The target was a hydrolase from Pseudomonadota.

Target sequence: MTDPRRLLVIEEARGWLGTPYHHMGRVKGAGTDCLMMLAEIYEAADVVPEIEVPFYSPDWHLHRDAERYLEGMMQYACEIEGPPQPGDIALFKFGRCFAHGAIVIEWPRVIHAWYNAGVLYADATQPQLTGRPVRFFDPFV

Starting minibinder sequence: GYTEEEKALLYRLLEAVDNDDHERFREVAIEYAKLTGIAEQHPFVDDAIVHVMYTVGMFEDELAAQ

This is the structural model for those sequences.
């Protein structure tokens, strides 16, 4: 843990726990999806600037257009190959795209927004995350 | 497992993905959501479609692993 903002990100992420799932929702406690949650949390911790995100259809994980939106959002982060640190971003592949985002708390423990549960803790070694291709990003560069 | 009717819709969903046809995906996803009870689990249709999107992705991943 080297950047003090990593603790701010984790504390902010914990404040989102229990937020219901809603496509393109950006409101803590009321509704969010996995991408908007990340955008709001890193913005709140002053890690990234306010990012405007254009509309994306609810099938975004299955189309290459979604990867272009994610690449734009990830332009402020460096992909890492080593073990992730608390506050890093994990992107999981469901189907065709690395588009399912989670915040690393202490790998393999993450916080993410899940389509039928909302924002909760998850374990990347358990279903439905286990065995999926995953990429890690350090946004504190 | 999936029933044969569910698989038929999942293959049609994958076809819509291959064609980049978001409108067709939406139409078939709503049909799949009604068939499987997913539609009743979500207060908004777009969230039901997200649920179907993840289901399609997992289905495709299972096919690739065979």
């Amino acid at each position: 843990m080297t950047d003090p903002r990593r603790l701010l990100v984790i504390e902010e992420a914990r404040g989102w726990l229990g937020t219901p799932y809603h496509h393109m929702g950006r409101v803590k406690g009321a509704g969010t999806d996995c991408l908007m949650m990340l955008a709001e949390i890193y913005e709140a911790a002053d890690v990234v600037p306010e990012i405007e995100v254009p509309f994306y259809s609810p099938d975004w994980h299955l189309h290459r257009d979604a990867e272009r939106y994610l690449e734009g959002m990830m332009q402020y982060a460096c992909e890492i190959e080593g073990p992730p640190q608390p506050g890093d971003i994990a992107l999981f592949k469901f189907g065709r795209c690395f588009a399912h985002g989670a915040i690393v708390i202490e790998w393999p423990r993450v916080i993410h927004a899940w389509y039928n549960a909302g924002v909760l803790y998850a374990d990347a070694t358990q279903p439905q995350l286990t065995g999926r291709p995953v990429r890690f990003f350090d946004p504190f560069v | 497992g999936y029933t044969e009717e569910e698989k038929a819709l999942l293959y049609r969903l994958l076809e819509a993905v291959d064609n980049d046809d978001h409108e067709r995906f939406r139409e078939v996803a709503i049909e799949y959501a009604k068939l499987t009870g997913i539609a009743e689990q979500h207060p908004f249709v777009d969230d039901a479609i997200v649920h179907v999107m993840y289901t399609v992705g997992m289905f495709e991943d299972e096919l690739a692993a065979q």

All structures and outcomes described here were computed, and none was measured in an experiment.

The first trial introduced V50T and M53W into the binder's third helix, and the modelled interaction became far weaker. Val50 had rested against the target's Tyr21, His23 and Pro58, whereas the more polar threonine touched only Tyr21. Tryptophan gave up Met53's contact with target Trp60 and reached Phe94 and Ala99 instead. Lost hydrophobic contact, an oversized ring or both may have been responsible. The starting design remained the baseline.

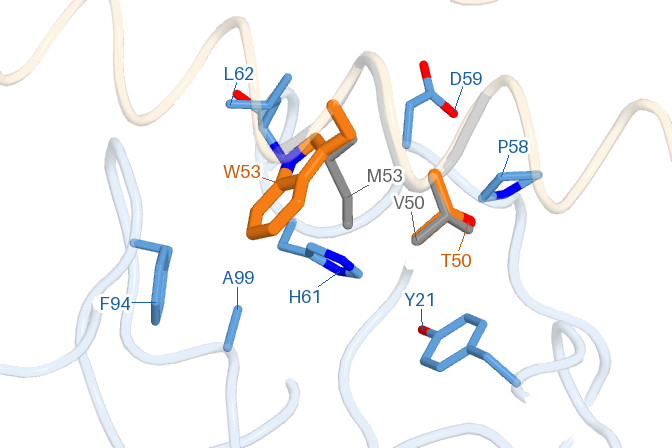
M53W and V50T are shown near target Tyr21, Pro58, His61 and Phe94, with old side chains gray, new ones orange and target residues blue. These views use one predicted model apiece and draw its polar contacts as dashes; the description keeps to bonds found in a majority of the models.

With A16G and D47N, predicted binding was essentially unchanged, and neither mutation was kept. Position 16, in the first helix, only grazed the target's His63 as either alanine or glycine. In the third helix, asparagine lost Asp47's hydrogen bond to target His22, but held the one to the His23 backbone and added another to the Tyr21 backbone. This exchange suggested that a negative charge was dispensable there.

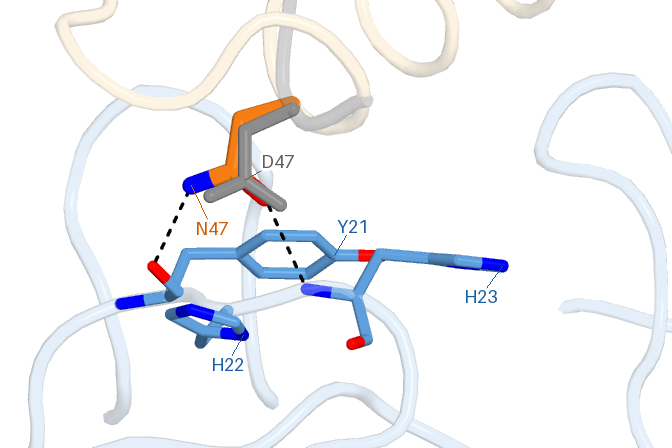
D47N is shown with target Tyr21, His22 and His23.

The next pair, M58D and E60M, came out behind in the prediction and was dropped. Both lay in the third helix. Aspartate formed a salt bridge with the target's Arg132, which Met58 had only brushed, while methionine replaced Glu60's salt bridge to target Arg96 with nonpolar contact against Leu62 and Arg96. Binder Tyr54 also lost its packing with target His100. A charge near the target's aromatic Phe94 and Tyr115 may have cost more to desolvate than its salt bridge repaid.

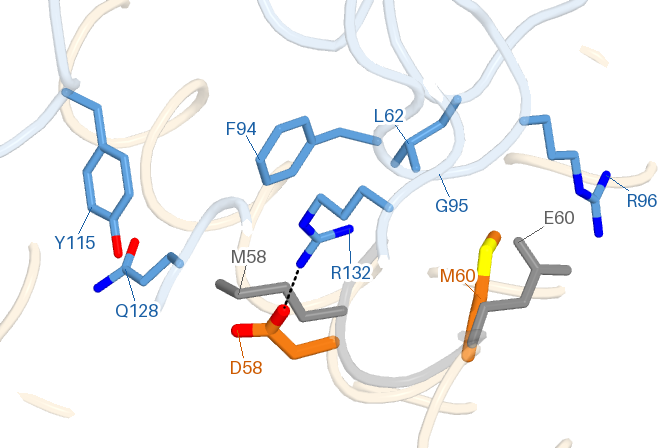
E60M and M58D are shown with target Leu62, Phe94, Arg96, Tyr115 and Arg132.

The design carrying H22R and M53S was predicted to bind more tightly and became the baseline. In the second helix, binder His22 had hydrogen-bonded to the target's Ser57 and Asp59. The longer, positively charged arginine instead bonded to His63 and formed a salt bridge with Asp65. Serine gave up much of Met53's packing, but stayed against target Asp59 and made a backbone hydrogen bond to His61. Better charge pairing and a less crowded helix face were both plausible explanations.

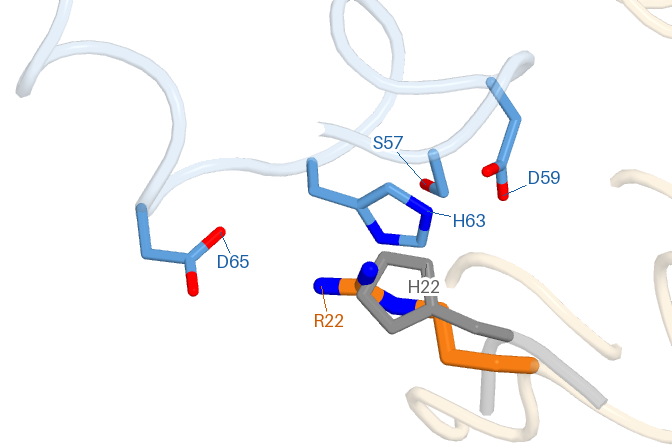
H22R is shown with target Ser57, Asp59, His63 and Asp65.

Adding Q41M and G57A strengthened the modelled interaction, and both were carried forward. Met41, in a loop, made only a glancing contact with the target's Asn116, where glutamine had made no lasting one. In the third helix, alanine placed a methyl group against target Phe94, which glycine had not reached. Binder Ser53 and Asp61 also gained hydrogen bonds to the target backbone, at Pro58 and Gly95 respectively. Alanine favors helices more than glycine does and may have steadied this segment, although its effect was not isolated.

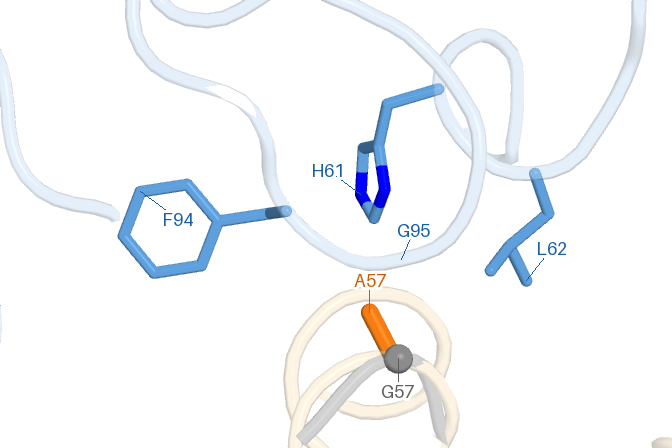
G57A is shown with target His61, Leu62, Phe94 and Gly95.

F25H and D46N together left the prediction about where it was, so the baseline stood. Phe25, in the second helix, had lain against the target's Asp59 and Leu62. Histidine lost the leucine contact but hydrogen-bonded to Asp59, perhaps an even trade. In the third helix, asparagine touched target Pro58 just as Asp46 had.

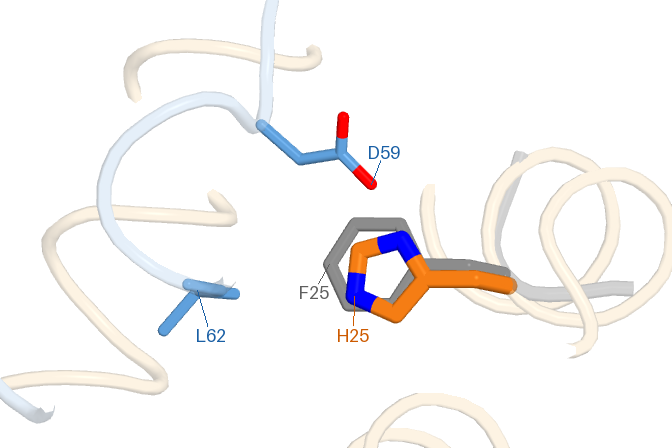
F25H is shown with target Asp59 and Leu62.

A variant with D18F and Y54Q was less likely to bind, by the model, and was set aside. Phenylalanine in the first helix could not replace Asp18's salt bridge to the target's Arg96. Tyr54, in the third helix, had nestled among target Trp60, His61, Phe94, His100, Trp114 and Tyr115, with a hydrogen bond to His100. Glutamine touched only Phe94 and Tyr115, probably because it lacked the broad ring that suits an aromatic pocket. Either loss could have explained the decline.

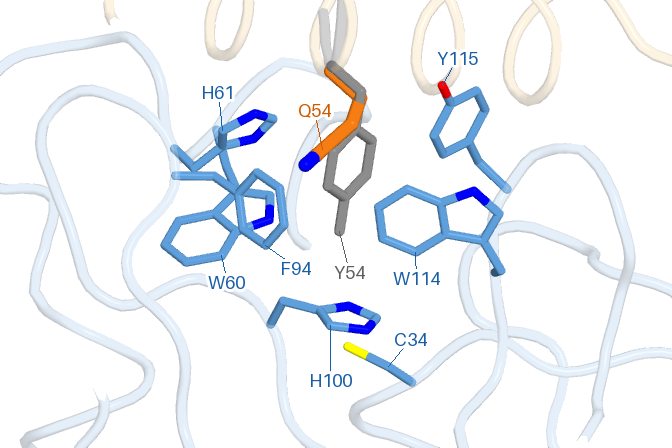
Y54Q is shown with target Trp60, His61, Phe94, His100, Trp114 and Tyr115.

The conservative mutations R22K and V50I weakened the modelled interaction and were not retained. Lysine still lay against the target's His63, but lost both the hydrogen bond to it and the salt bridge to Asp65. Positive charge alone seemed unable to replace arginine's reach and multiple hydrogen-bond donors. Isoleucine preserved Val50's contacts with target Tyr21, His23 and Pro58 but not Trp60, so its extra carbon brought no evident benefit.

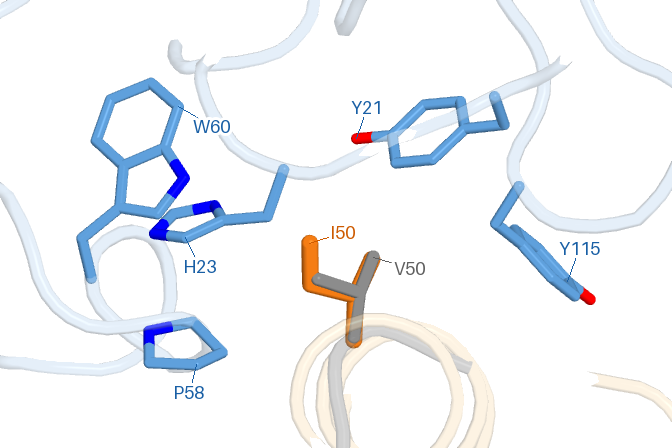
V50I is shown with target Tyr21, His23, Pro58 and Trp60.

With R22T and A57M, the design was predicted to bind more weakly, leaving the baseline in place. Threonine was too short to reproduce Arg22's bonds to the target's His63 and Asp65. Methionine extended beyond Ala57's partner, target Phe94, to His61, Leu62 and Gly95. However, binder Tyr54 lost its packing with target His100, and binder Asp61 lost its bond to the Gly95 backbone. The larger residue may have gained contacts by displacing its neighbors.

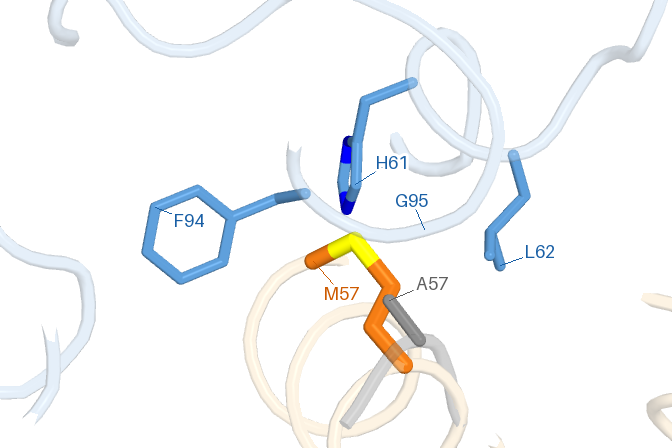
A57M is shown with target His61, Leu62, Phe94 and Gly95.

S53E and Y54H, adjacent in the third helix, came out far behind in the prediction and were discarded. Glutamate gave up Ser53's hydrogen bond to the target's Pro58 backbone and formed new ones with His61 and Leu62, but it also brought a negative charge next to target Asp59. Histidine kept Tyr54's contacts with target Phe94, Trp114 and Tyr115 while losing Trp60, His61 and His100. Charge repulsion and an underfilled pocket could both have outweighed the new bonds.

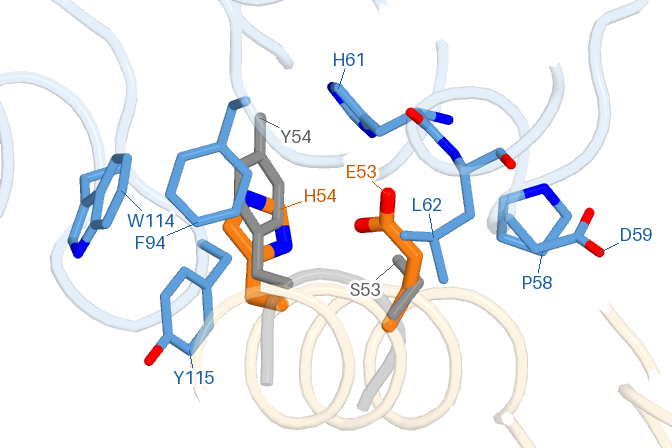
Y54H and S53E are shown with target Asp59, His61, Leu62, Phe94, Trp114 and Tyr115.

Combining Y54Q with A57L made the modelled interaction much weaker, and the baseline was retained. Of Tyr54's partners on the target, glutamine now kept only Tyr115. Leucine added target Leu62 and Gly95 to alanine's contact with Phe94, while binder Met58 lost touch with Phe94. Extra hydrophobic bulk at position 57 evidently did not rescue a design lacking the tyrosine.

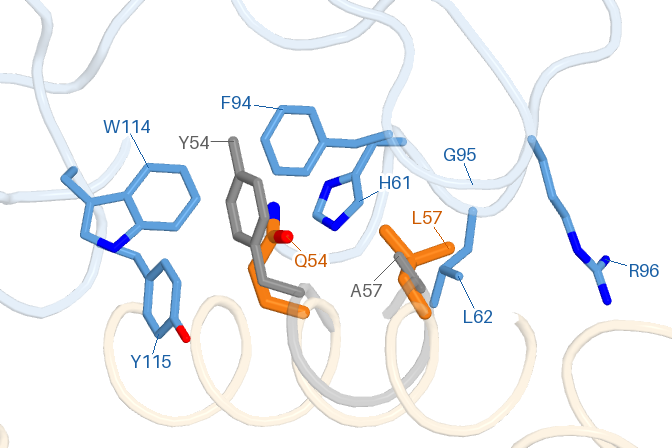
Y54Q and A57L are shown with target Leu62, Phe94, Gly95, Trp114 and Tyr115.

The pairing of F44T with E60M came out ahead in the prediction and became the baseline. Threonine, in a loop, gave up Phe44's contact with the target's His22. Methionine again removed Glu60's salt bridge and lay along target Leu62, Gly95 and Arg96, a plausible fit because much of an arginine side chain is nonpolar. Binder Asp46, Ser53 and Met58 gained contacts with target His23, His61 and Trp114, respectively. E60M had fared worse alongside M58D, which cast suspicion on that aspartate, although the baselines differed and E60M was never tried alone.

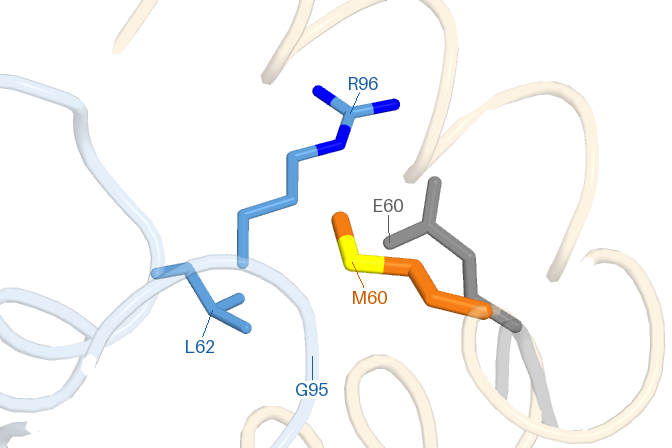
E60M is shown with target Leu62, Gly95 and Arg96.

H51M and D61L, both in the third helix, made the design far less likely to bind, by the model, and were rejected. His51 had leaned against the target's Tyr115, and Asp61 had bonded to the target's Gly95 backbone and formed a salt bridge with Arg132. The variant could not be placed reliably, so its contacts were unknown. Leucine has no side-chain chemistry to replace those polar interactions, which offered one possible explanation.

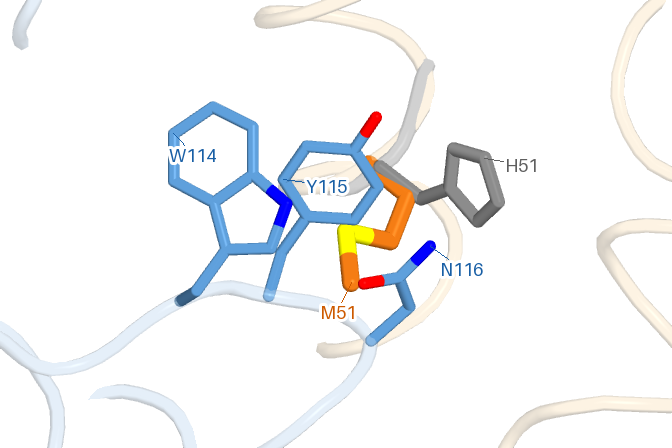
H51M is shown with target Trp114, Tyr115 and Asn116, with the variant superimposed on the baseline's pose.

After H42W and H51P, predicted binding was much weaker, and neither mutation survived. Tryptophan in the loop rested on the target's Tyr115, which His42 had only skimmed, and proline kept His51's contact with the same residue. Nearby, binder Asp46 and Val50 lost contact with target His23, and Asp47 lost its packing with target His22. Proline lacks the backbone amide hydrogen that a helix needs and may have distorted this stretch.

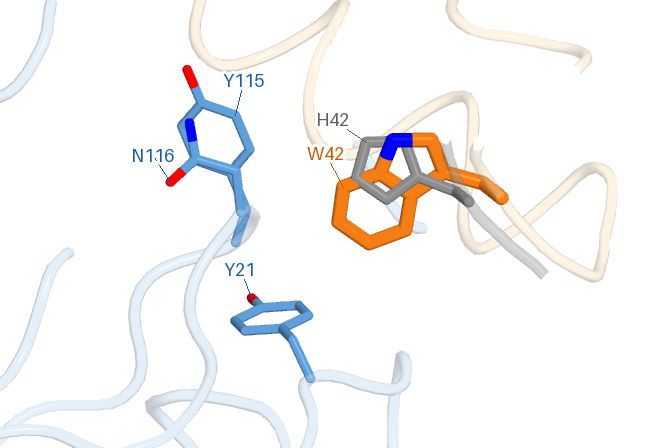
H42W is shown with target Tyr21, Tyr115 and Asn116.

The variant with D18E and A57F fell far behind in the prediction and was abandoned. Glutamate preserved Asp18's salt bridge to the target's Arg96. Phenylalanine spread from target Phe94 onto His61, Leu62 and Gly95, but binder Ser53 lost its packing with His61 and Leu62, and Tyr54 its packing with His100. Crowding at position 57 therefore seemed the likelier cause.

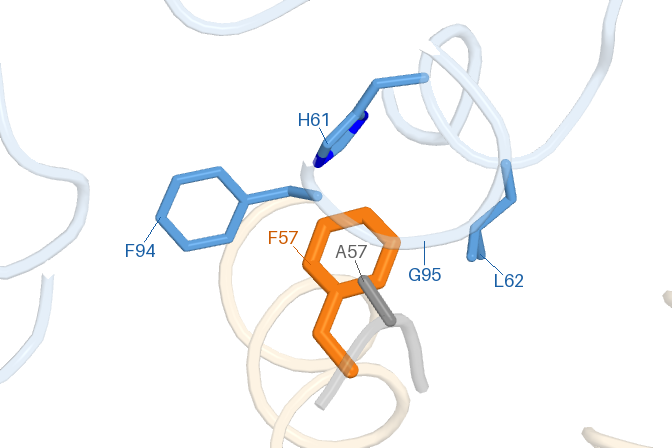
A57F is shown with target His61, Leu62, Phe94 and Gly95.

H42P and H51Q weakened the modelled interaction sharply, so the baseline held. Proline lost His42's faint contacts with the target's Tyr115 and Asn116, while glutamine still touched Tyr115 as His51 had. These small contact changes did not explain so large a decline. Every variant that replaced His51 fared badly, though each carried a second mutation.

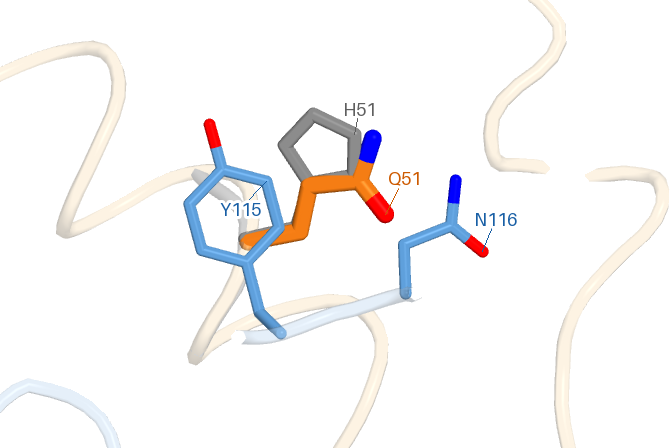
H51Q is shown with target Tyr115 and Asn116.

With M60V and D61H, the design was predicted to bind far more weakly and was not kept. No dependable arrangement of the complex emerged, so explanations rested on chemistry. Valine is shorter and less helix-friendly than Met60, which had spanned the target's Leu62, Gly95 and Arg96. Histidine lacks the negative charge with which Asp61 had engaged target Arg132. Both replacements of Asp61 had thus accompanied an uncertain binding mode.

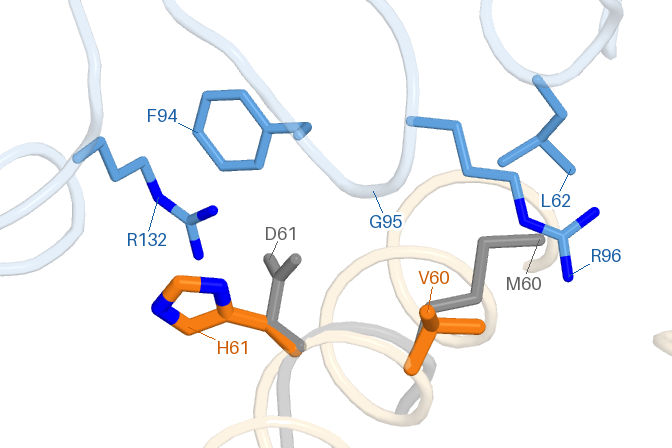
M60V and D61H are shown with target Leu62, Gly95, Arg96 and Arg132, with the variant superimposed on the baseline's pose.

T44M and A57E left the design much less likely to bind, by the model, and the baseline was unchanged. Methionine only brushed the target's His22, with which Thr44 had made no lasting contact. Glutamate hydrogen-bonded to target His61 and pressed against Leu62, Phe94 and Gly95, while binder Met58 lost target Trp114. Replacing alanine probably forced both bulk and charge into a tight, largely nonpolar space.

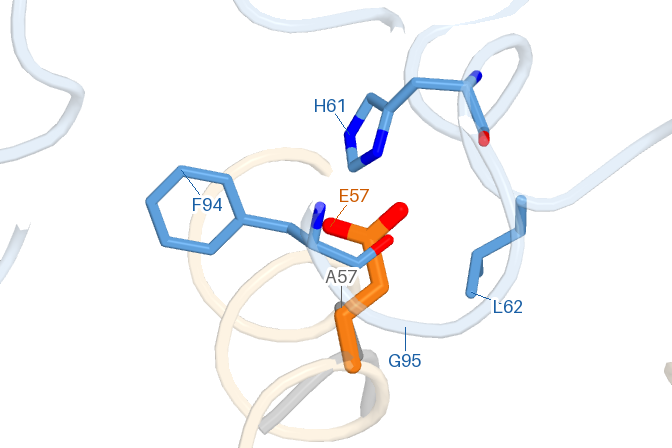
A57E is shown with target His61, Leu62, Phe94 and Gly95.

The best design carried H22R, Q41M, F44T, M53S, G57A and E60M. It was predicted to bind far more tightly than the starting design, with a confidently modelled interface.

Final sequence: GYTEEEKALLYRLLEAVDNDDRERFREVAIEYAKLTGIAEMHPTVDDAIVHVSYTVAMFMDELAAQ

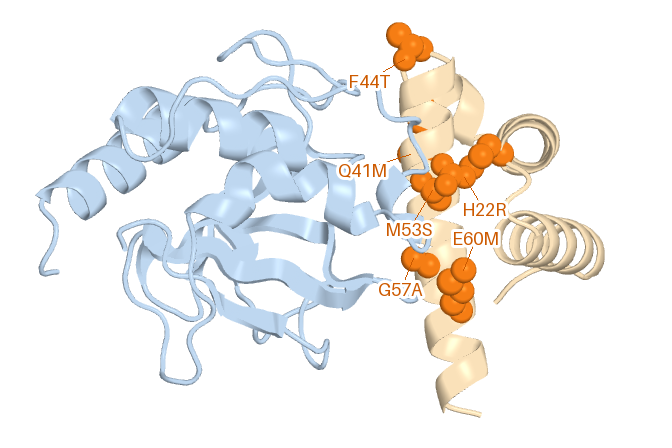
The whole final complex is shown with the target pale blue, the binder pale orange and side chains that differ from the start as orange spheres.

The predictions favored an interface built mainly on the binder's third helix. Tyr54 filled the pocket lined by the target's His61, Phe94, His100, Trp114 and Tyr115, hydrogen-bonding to His100. Small residues suited the positions nearby, with Ser53 against target Asp59 and His61, and Ala57 against Phe94. Nonpolar Val50 covered target Tyr21, His23 and Pro58, Met58 met Phe94 and Trp114, and Met60 lay along Leu62 and Arg96. His51 beside target Tyr115 appeared worth keeping.

Around this core, the predictions favored complementary charges: binder Arg22 with target Asp65, Asp18 with Arg96, and Asp61 with Arg132. Binder positions 16, 25, 46 and 47 tolerated the mutations tried. Because mutations came in pairs, each preference remained an inference, but the predictions argued against large or acidic residues at 53 and 57, acid at 58, proline within the third helix, and replacing Arg22, Tyr54 or Asp61.